# Fitting a nanobody to a surface of charges and greasy patches

How do you cover a hydrophobic surface with charged residues all around it? Burying nonpolar side chains is favorable, but stripping water from a charge is costly unless a partner replaces it. Our target, the regulator of nucleoside diphosphate kinase from Alphaproteobacteria, poses this problem at a site where leucines and valines mingle with arginines and acids.

The binder is a 122-residue nanobody with three binding loops, CDR1 to CDR3. Every structure and outcome here comes from prediction, not from measurement.

Target sequence: MSAPTSQEPPIVLDAAWSDRLEELAAVAIRRGLGTVGDRLMAEVARATVLPSAEMPADVVNIGSAVRYRDEVSGREHSVSLVLPQNVDIDRGRISVLTPVGAALIGLRTGATIGWETREGEERRLTVLEVTPAK

Starting nanobody: QVQLVESGGGLVQPGGSLRLSCAASGFTLEDEYLTWVRQAPGKGPEWIADILGSSSFYRDDSTKGRFTISRDNAKNTLYLQMTSLKPEDTALYYCTAILAEEVYYINHGPYRGPGTQVTVSS

Predicted complex (target, then binder):
């Protein structure tokens, strides 16, 4: 039945984090912090939520190391996705509450998704490799 | 200038209770992302609990059964009430904050205090 109005890949979230991600998004929306809160809330709302023990290793989770390709520039980037309190730019740890971070969470290796820069430019990224936390 | 200062630690026997405080200045705690973290010597930091909006989150069910995070906006203070303390709870406890308006522009880690030592021993 569903028309392919959802042009984005499915996402899977770890039950250990899904409620916290929703609250982060809600606070960001209440504080008027750009569009990232809206994006993260939309991803949480459409996600399949699994128990931690059932999370696939090739799905981006909190703590995952991710290599992705920006399809506009062709450049590859390697980051670790973390909660805001664990940001460490020098070690490549980026917050899930950023445009790229909100786009990455829950994607499987090989997935391509759209995202919007802070300047409002539409971009796409493709997840090339996911390494679980540890 | 943003500051967090913890207090309320000390030496306590197993089974005892402590209430840790984290007094904030230079910002208002309401609706900020606030966390208690502990670190034992030679170990990495261990997230214990956080509070965001009206919701509280805990590391696991065991922590939730013994520890309670709360906030008093009038006193601009975050609390961690700890009960049924065990020797394994011995650590430096500190609070952290992420200010919501800084999330896009943060070029540093979260604010944190110097911590307060909790030692549980008989």
């Amino acid at each position: 039945m569903s028309a392919p109005t959802s042009q984005e890949p499915p996402i899977v979230l770890d039950a250990a984090w899904s409620d916290r991600l929703e609250e982060l998004a809600a606070v960001a929306i209440r504080r008027g912090l750009g569009t990232v809160g809206d994006r993260l809330m939309a991803e949480v709302a459409r996600a399949t939520v699994l128990p931690s023990a059932e999370m696939p290793a090739d799905v981006v989770n909190i703590g995952s190391a991710v290599r992705y390709r920006d399809e506009v520039s062709g450049r590859e980037h390697s980051v670790s996705l973390v909660l805001p309190q664990n940001v460490d730019i020098d070690r490549g740890r980026i917050s899930v509450l950023t445009p790229v971070g909100a786009a990455l969470i829950g994607l499987r290796t090989g997935a391509t998704i759209g995202w919007e820069t802070r300047e409002g430019e539409e971009r796409r990224l493709t997840v090339l490799e996911v390494t679980p936390a540890k | 200038q943003v500051q967090l200062v913890e207090s309320g630690g000390g030496l306590v026997q197993p089974g005892g209770s402590l209430r840790l405080s984290c007094a904030a200045s230079g910002f208002t705690l309401e609706d900020e992302y606030l966390t208690w973290v502990r670190q034992a010597p030679g170990k990495g930091p261990e997230w214990i609990a956080d509070i965001l909006g009206s919701s509280s989150f805990y590391r696991d069910d065991s922590t939730k059964g013994r520890f309670t995070i709360s906030r008093d906006n009038a006193k601009n203070t975050l609390y961690l009430q700890m009960t049924s303390l065990k020797p394994e709870d011995t650590a430096l406890y500190y609070c952290t904050a992420i200010l919501a308006e800084e999330v896009y522009y943060i070029n540093h880690g979260p604010y944190r205090g110097p911590g307060t030592q909790v030692t549980v021993s008989s």

Numbering runs sequentially along each chain and follows no antibody scheme. Each mutant is compared with the parent sequence, meaning the best design so far.

## 1. I98V

Following I98V, predicted binding is greatly enhanced, and this mutant becomes the parent sequence. Valine, one carbon smaller, rests against target P84 and Q85 just as isoleucine does at this CDR3 position.

Elsewhere, binder S55 gains a hydrogen bond to target E23 and binder N107 meets target I89, while some packing on target R20 and R31 is lost. The smaller side chain may let the whole nanobody settle differently.

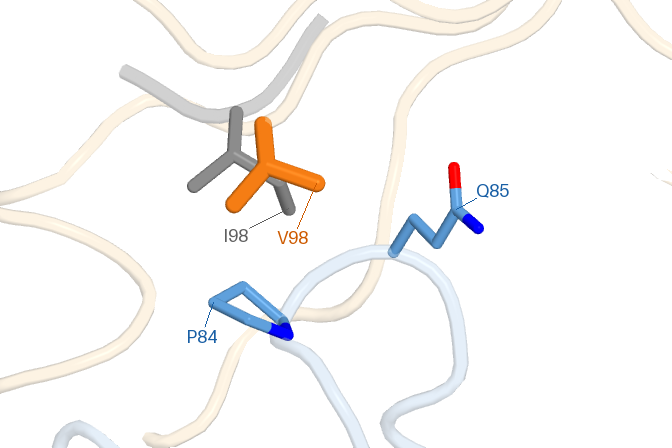
I98V beside target P84 and Q85, with the old side chain gray, the new one orange and target residues blue. Here and below, any dashes link polar atoms that lie close in one sampled model; a bond that most other predictions lack is treated as absent in the text.

## 2. L52D

The L52D mutant is likely to bind far less tightly than the parent sequence. This CDR2 leucine lies against target E23, L24 and V27. The mutant cannot be placed reliably, but aspartate would probably remove hydrophobic contact and put like charges side by side.

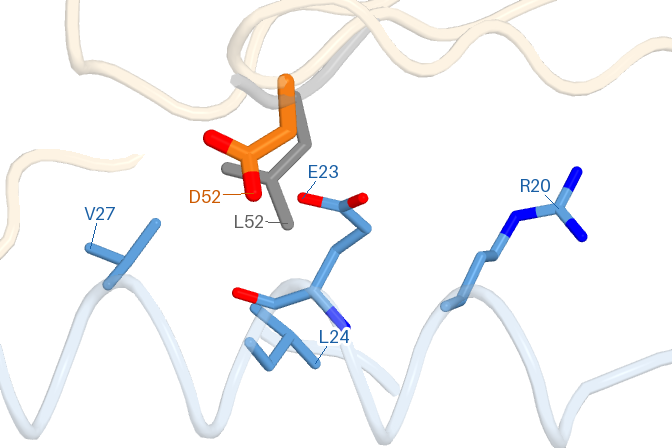
L52D laid onto the parent's pose, with target R20, E23, L24 and V27.

## 3. P110H

If you make P110H in CDR3, predicted binding goes down. Proline sits against target Q85. Histidine keeps that contact, reaches target N86 and V87, and hydrogen-bonds to the backbone of target P84. These additions may not make up for losing proline's rigidity.

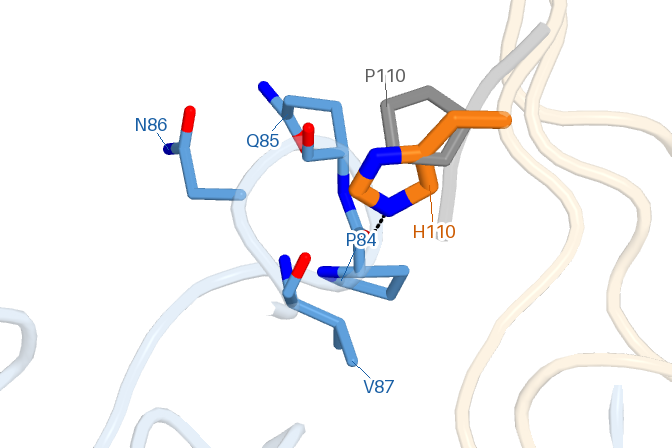
P110H with target P84, Q85, N86 and V87.

## 4. E32Q

Following E32Q, modelled binding is reduced. This CDR1 glutamate forms a salt bridge with target R31, whereas glutamine only grazes it. Hydrogen bonds from binder D31 and S55 also disappear. Since the two side chains are similar in size, the missing charge is the likely cause.

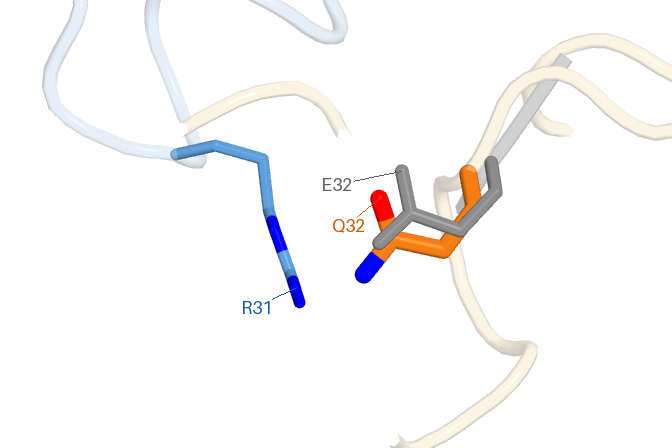
E32Q beside target R31.

## 5. E32Q+S55K

The E32Q+S55K mutant is expected to bind more weakly than the parent sequence. The salt bridge to target R31 is lost again. In CDR2, lysine touches target E23 but neither keeps serine's hydrogen bond nor forms a salt bridge. Placing opposite charges close together does not guarantee that they pair.

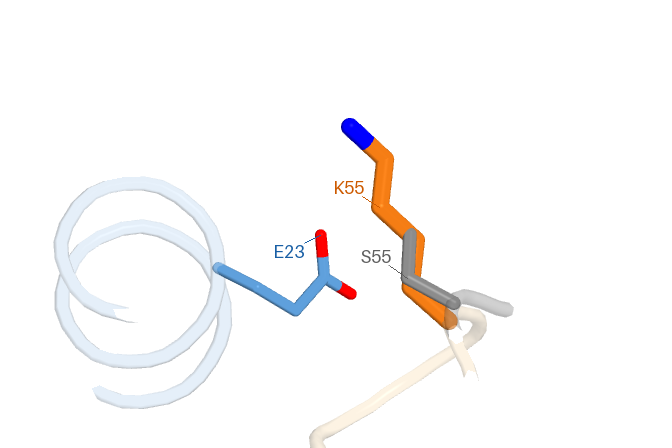
S55K beside target E23.

## 6. E101R

Make E101R in CDR3, and predicted binding drops sharply. Glutamate leans on target L33, which arginine hardly reaches, and binder N107 loses contact with target I89. Nearby target arginines might repel the new charge in this parent, but the contacts do not explain so large a drop.

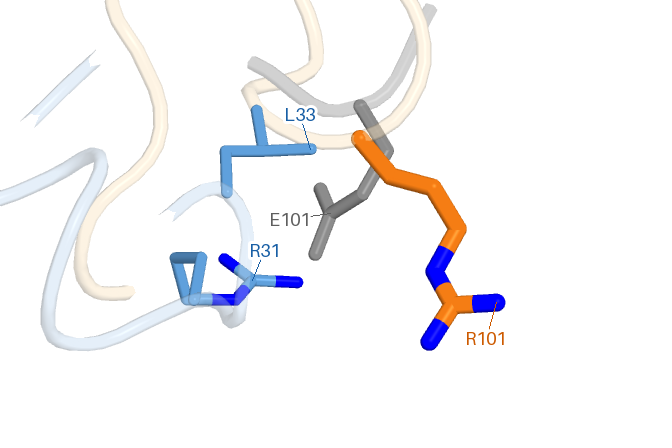
E101R with target R31 and L33.

## 7. P110W

Following P110W, computed binding is reduced. Tryptophan stays against target Q85 and hydrogen-bonds to its backbone, while binder D31 loses its backbone hydrogen bond with target R31. Both replacements add a local hydrogen bond yet fare worse, suggesting that proline helps shape the loop.

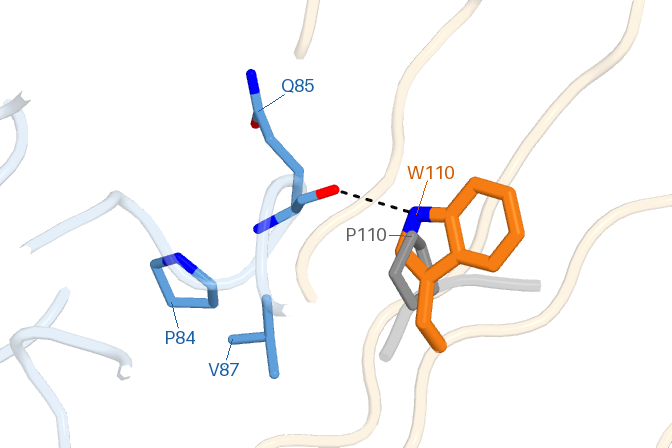
P110W with target P84, Q85 and V87.

## 8. H108K

The H108K mutant is predicted to bind more tightly, and it becomes the parent sequence. Both side chains merely brush target V87 from CDR3. Binder D31 gains contact with target V27, and binder Y33 loses contact with target L24. These shifts offer no clear reason for the gain.

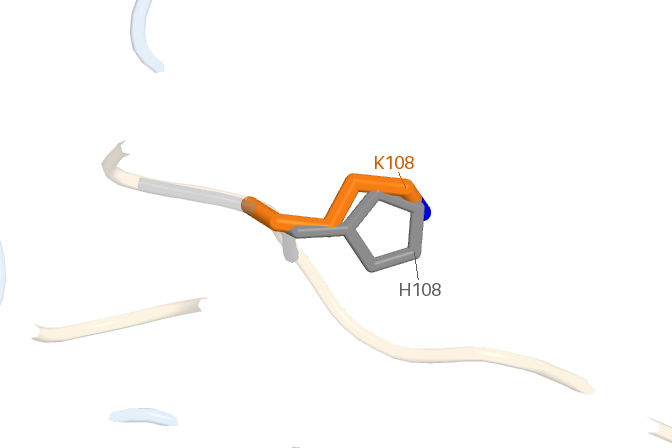
H108K, with no target residue close enough to be drawn.

## 9. E101R

If you make E101R in this new parent, predicted binding stays about where it is. Here glutamate forms a salt bridge with target R31 and rests on target L33, while arginine scarcely meets either. New packing by binder Y33, F57 and V98 may compensate. The same mutation is very costly before H108K, so its effect depends on the surrounding sequence.

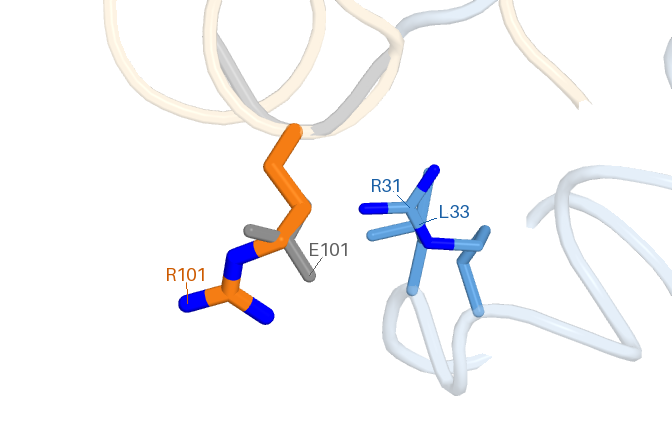
E101R near target R31 and L33.

## 10. L52F+F57L

Following L52F+F57L in CDR2, modelled binding is reduced. Binder F52 keeps leucine's partners and adds target R20, while binder L57 trades target D19 for W17. Framework residue W47 of the binder loses its packing on target R20, and several hydrogen bonds rearrange. Moving the aromatic ring may spoil the fit along the target helix, though neither mutation can be blamed alone.

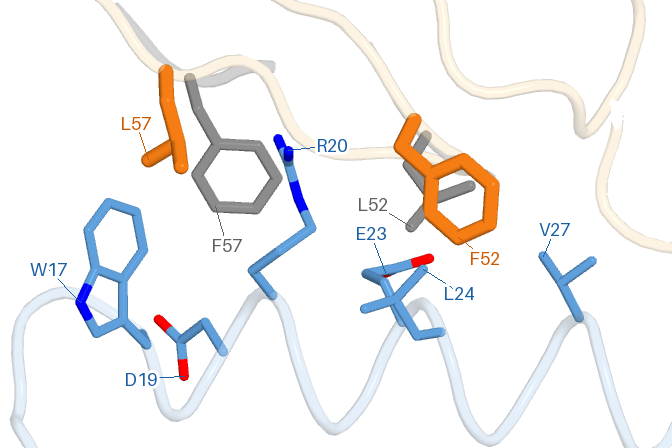
L52F+F57L with target W17, D19, R20, E23, L24 and V27.

## 11. A100W+K108V

The A100W+K108V mutant is expected to bind less tightly than the parent sequence. In CDR3, tryptophan presses against target L24, V27, R31 and L97, where alanine makes little contact, but binder L52 loses target V27. Valine, like lysine, only skims target V87. Tryptophan's bulk, the loss of lysine, or both could be responsible.

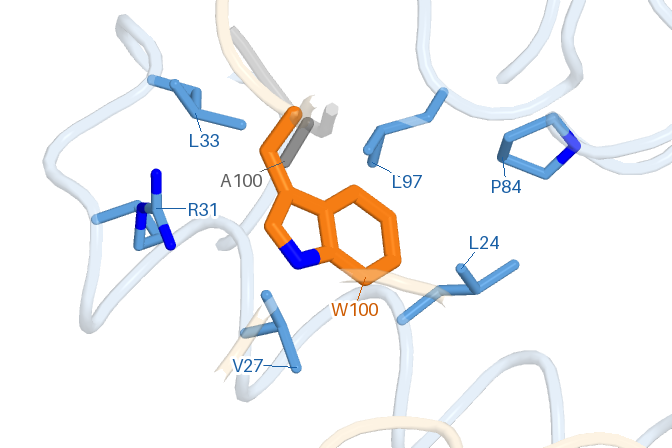
A100W with target L24, V27, R31, L33, P84 and L97.

## 12. N107Y

Make N107Y in CDR3, and predicted binding falls steeply. Asparagine fits against target I89, whereas the tyrosine mutant has no dependable binding orientation. The ring may be too large for the space, but that remains a guess.

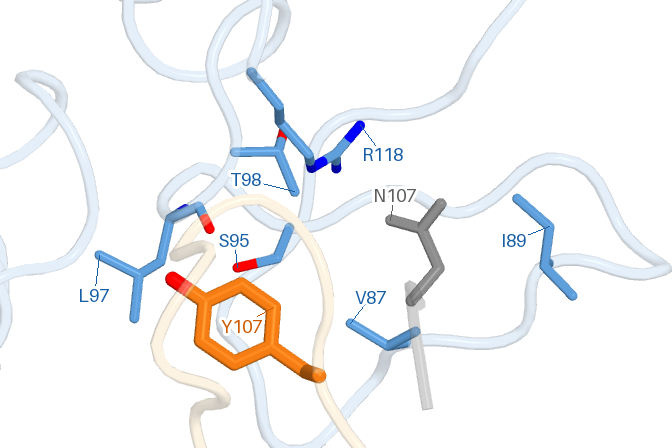
N107Y laid onto the parent's pose, with target V87, I89, S95, L97, T98 and R118.

## 13. S55R+E101S

Following S55R+E101S, computed binding is essentially unaltered. Binder R55 gives up serine's hydrogen bond to target E23 and forms a salt bridge with target D19. Meanwhile, E101S removes the salt bridge to target R31 and most contact with target L33. The changes may cancel, or each may matter little.

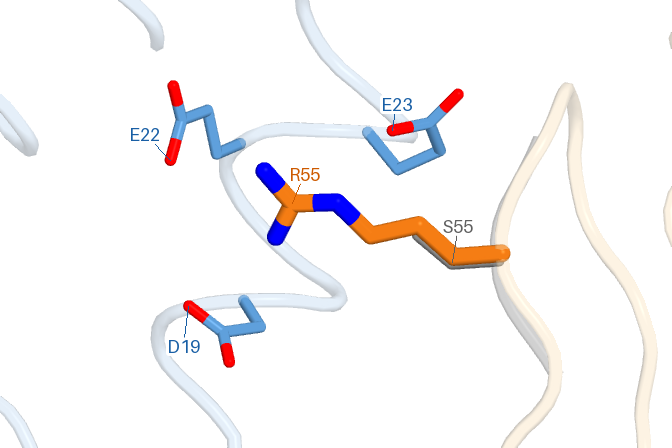
S55R with target D19, E22 and E23.

## 14. S55R+A100L

The S55R+A100L mutant is predicted to bind more tightly, and both mutations join the parent sequence. Binder R55 again pairs with target D19. Binder L100 reaches a nonpolar patch formed by target L24, V27, P84 and L97, and its CDR3 neighbors V98 and V103 gain packing too.

Leucine plausibly fills space that alanine leaves empty, without tryptophan's bulk. Neither mutation is tested alone, however, so the credit belongs to the pair.

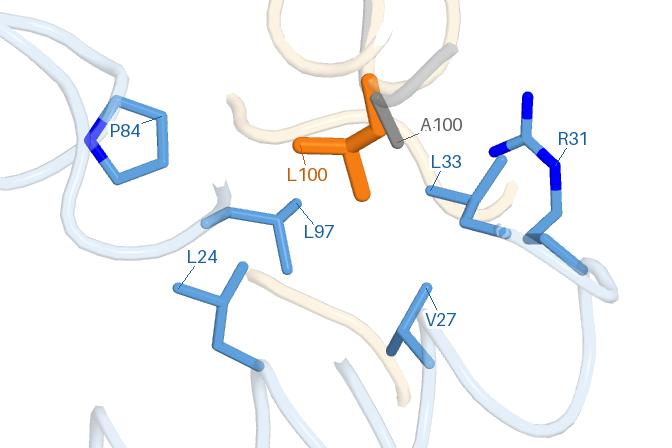
A100L with target L24, V27, R31, L33, P84 and L97.

## 15. E101H+Y105W

If you make E101H+Y105W in CDR3, predicted binding holds roughly steady, and the parent sequence is kept. Histidine largely lets go of target L33, while tryptophan lies against target R118, which tyrosine only grazes. Binder Y104 also picks up target T98. Contact seems to be redistributed without net benefit.

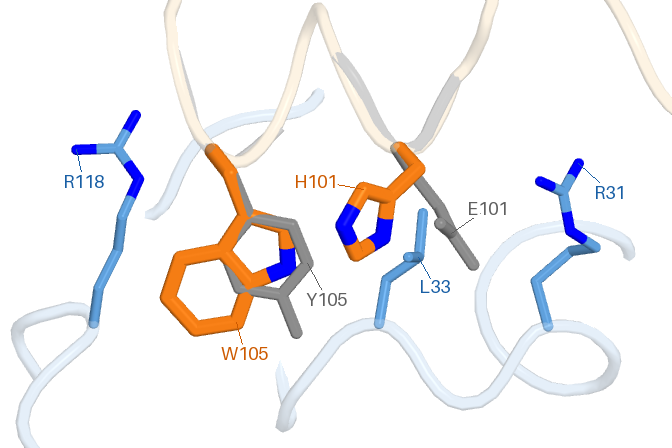
E101H+Y105W with target R31, L33 and R118.

## 16. K108F

Following K108F, modelled binding is about the same, so lysine stays. Neither side chain makes much contact with target V87. Next door, binder N107 leaves target I89 for V87 and I94, and hydrogen-bonds to the backbone of target R93. A positive charge at binder position 108 therefore appears dispensable here.

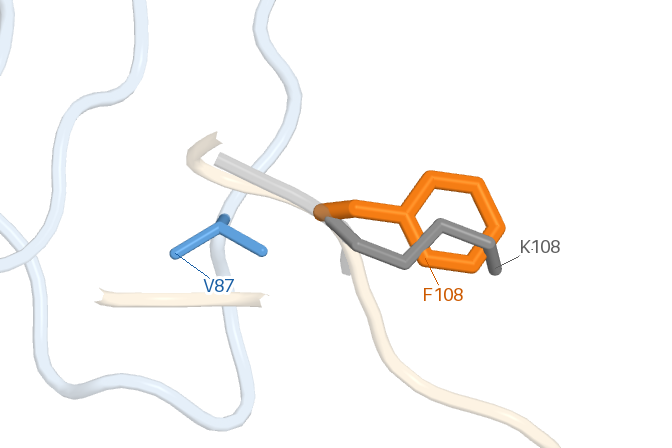
K108F beside target V87.

## What this target wants

The best design carries S55R+I98V+A100L+H108K. It has a confidently modelled interface and is predicted to bind far better than the starting nanobody.

Final nanobody: QVQLVESGGGLVQPGGSLRLSCAASGFTLEDEYLTWVRQAPGKGPEWIADILGSRSFYRDDSTKGRFTISRDNAKNTLYLQMTSLKPEDTALYYCTAVLLEEVYYINKGPYRGPGTQVTVSS

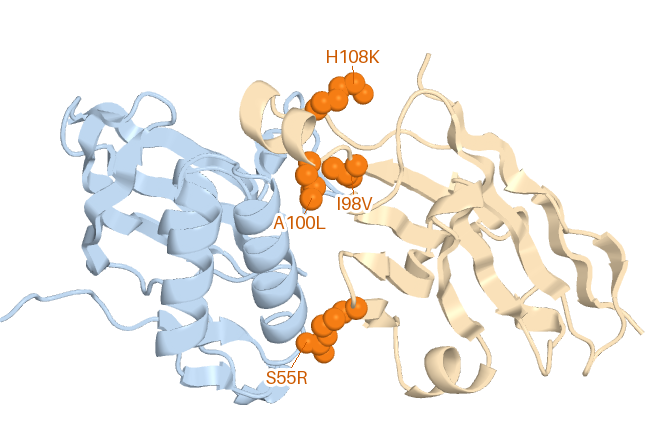
The final complex, with the target pale blue, the binder pale orange and side chains that differ from the start as orange spheres.

The predictions favor medium-sized hydrophobic side chains on the nonpolar surface. Binder L52 covers target L24 and V27, binder L100 spans from those residues to target P84 and L97, and valine suits binder position 98 better than isoleucine. The binder's aromatic Y33, F57 and Y104 add packing, though none is varied alone.

Around this surface, the models favor complementary charges: binder D31 with target R30, binder E32 with target R31, binder D50 with target R20, and binder R55 with target D19. Of these, only E32 is tested in isolation. Binder position 101 tolerates several side chains once K108 is present, and position 108 influences the outcome despite minimal contact.

The predictions argue against putting an acid at binder position 52, neutralizing binder E32, or replacing binder N107 or P110 with a bulky aromatic ring. Throughout, they appear to reward a good fit more than extra contacts.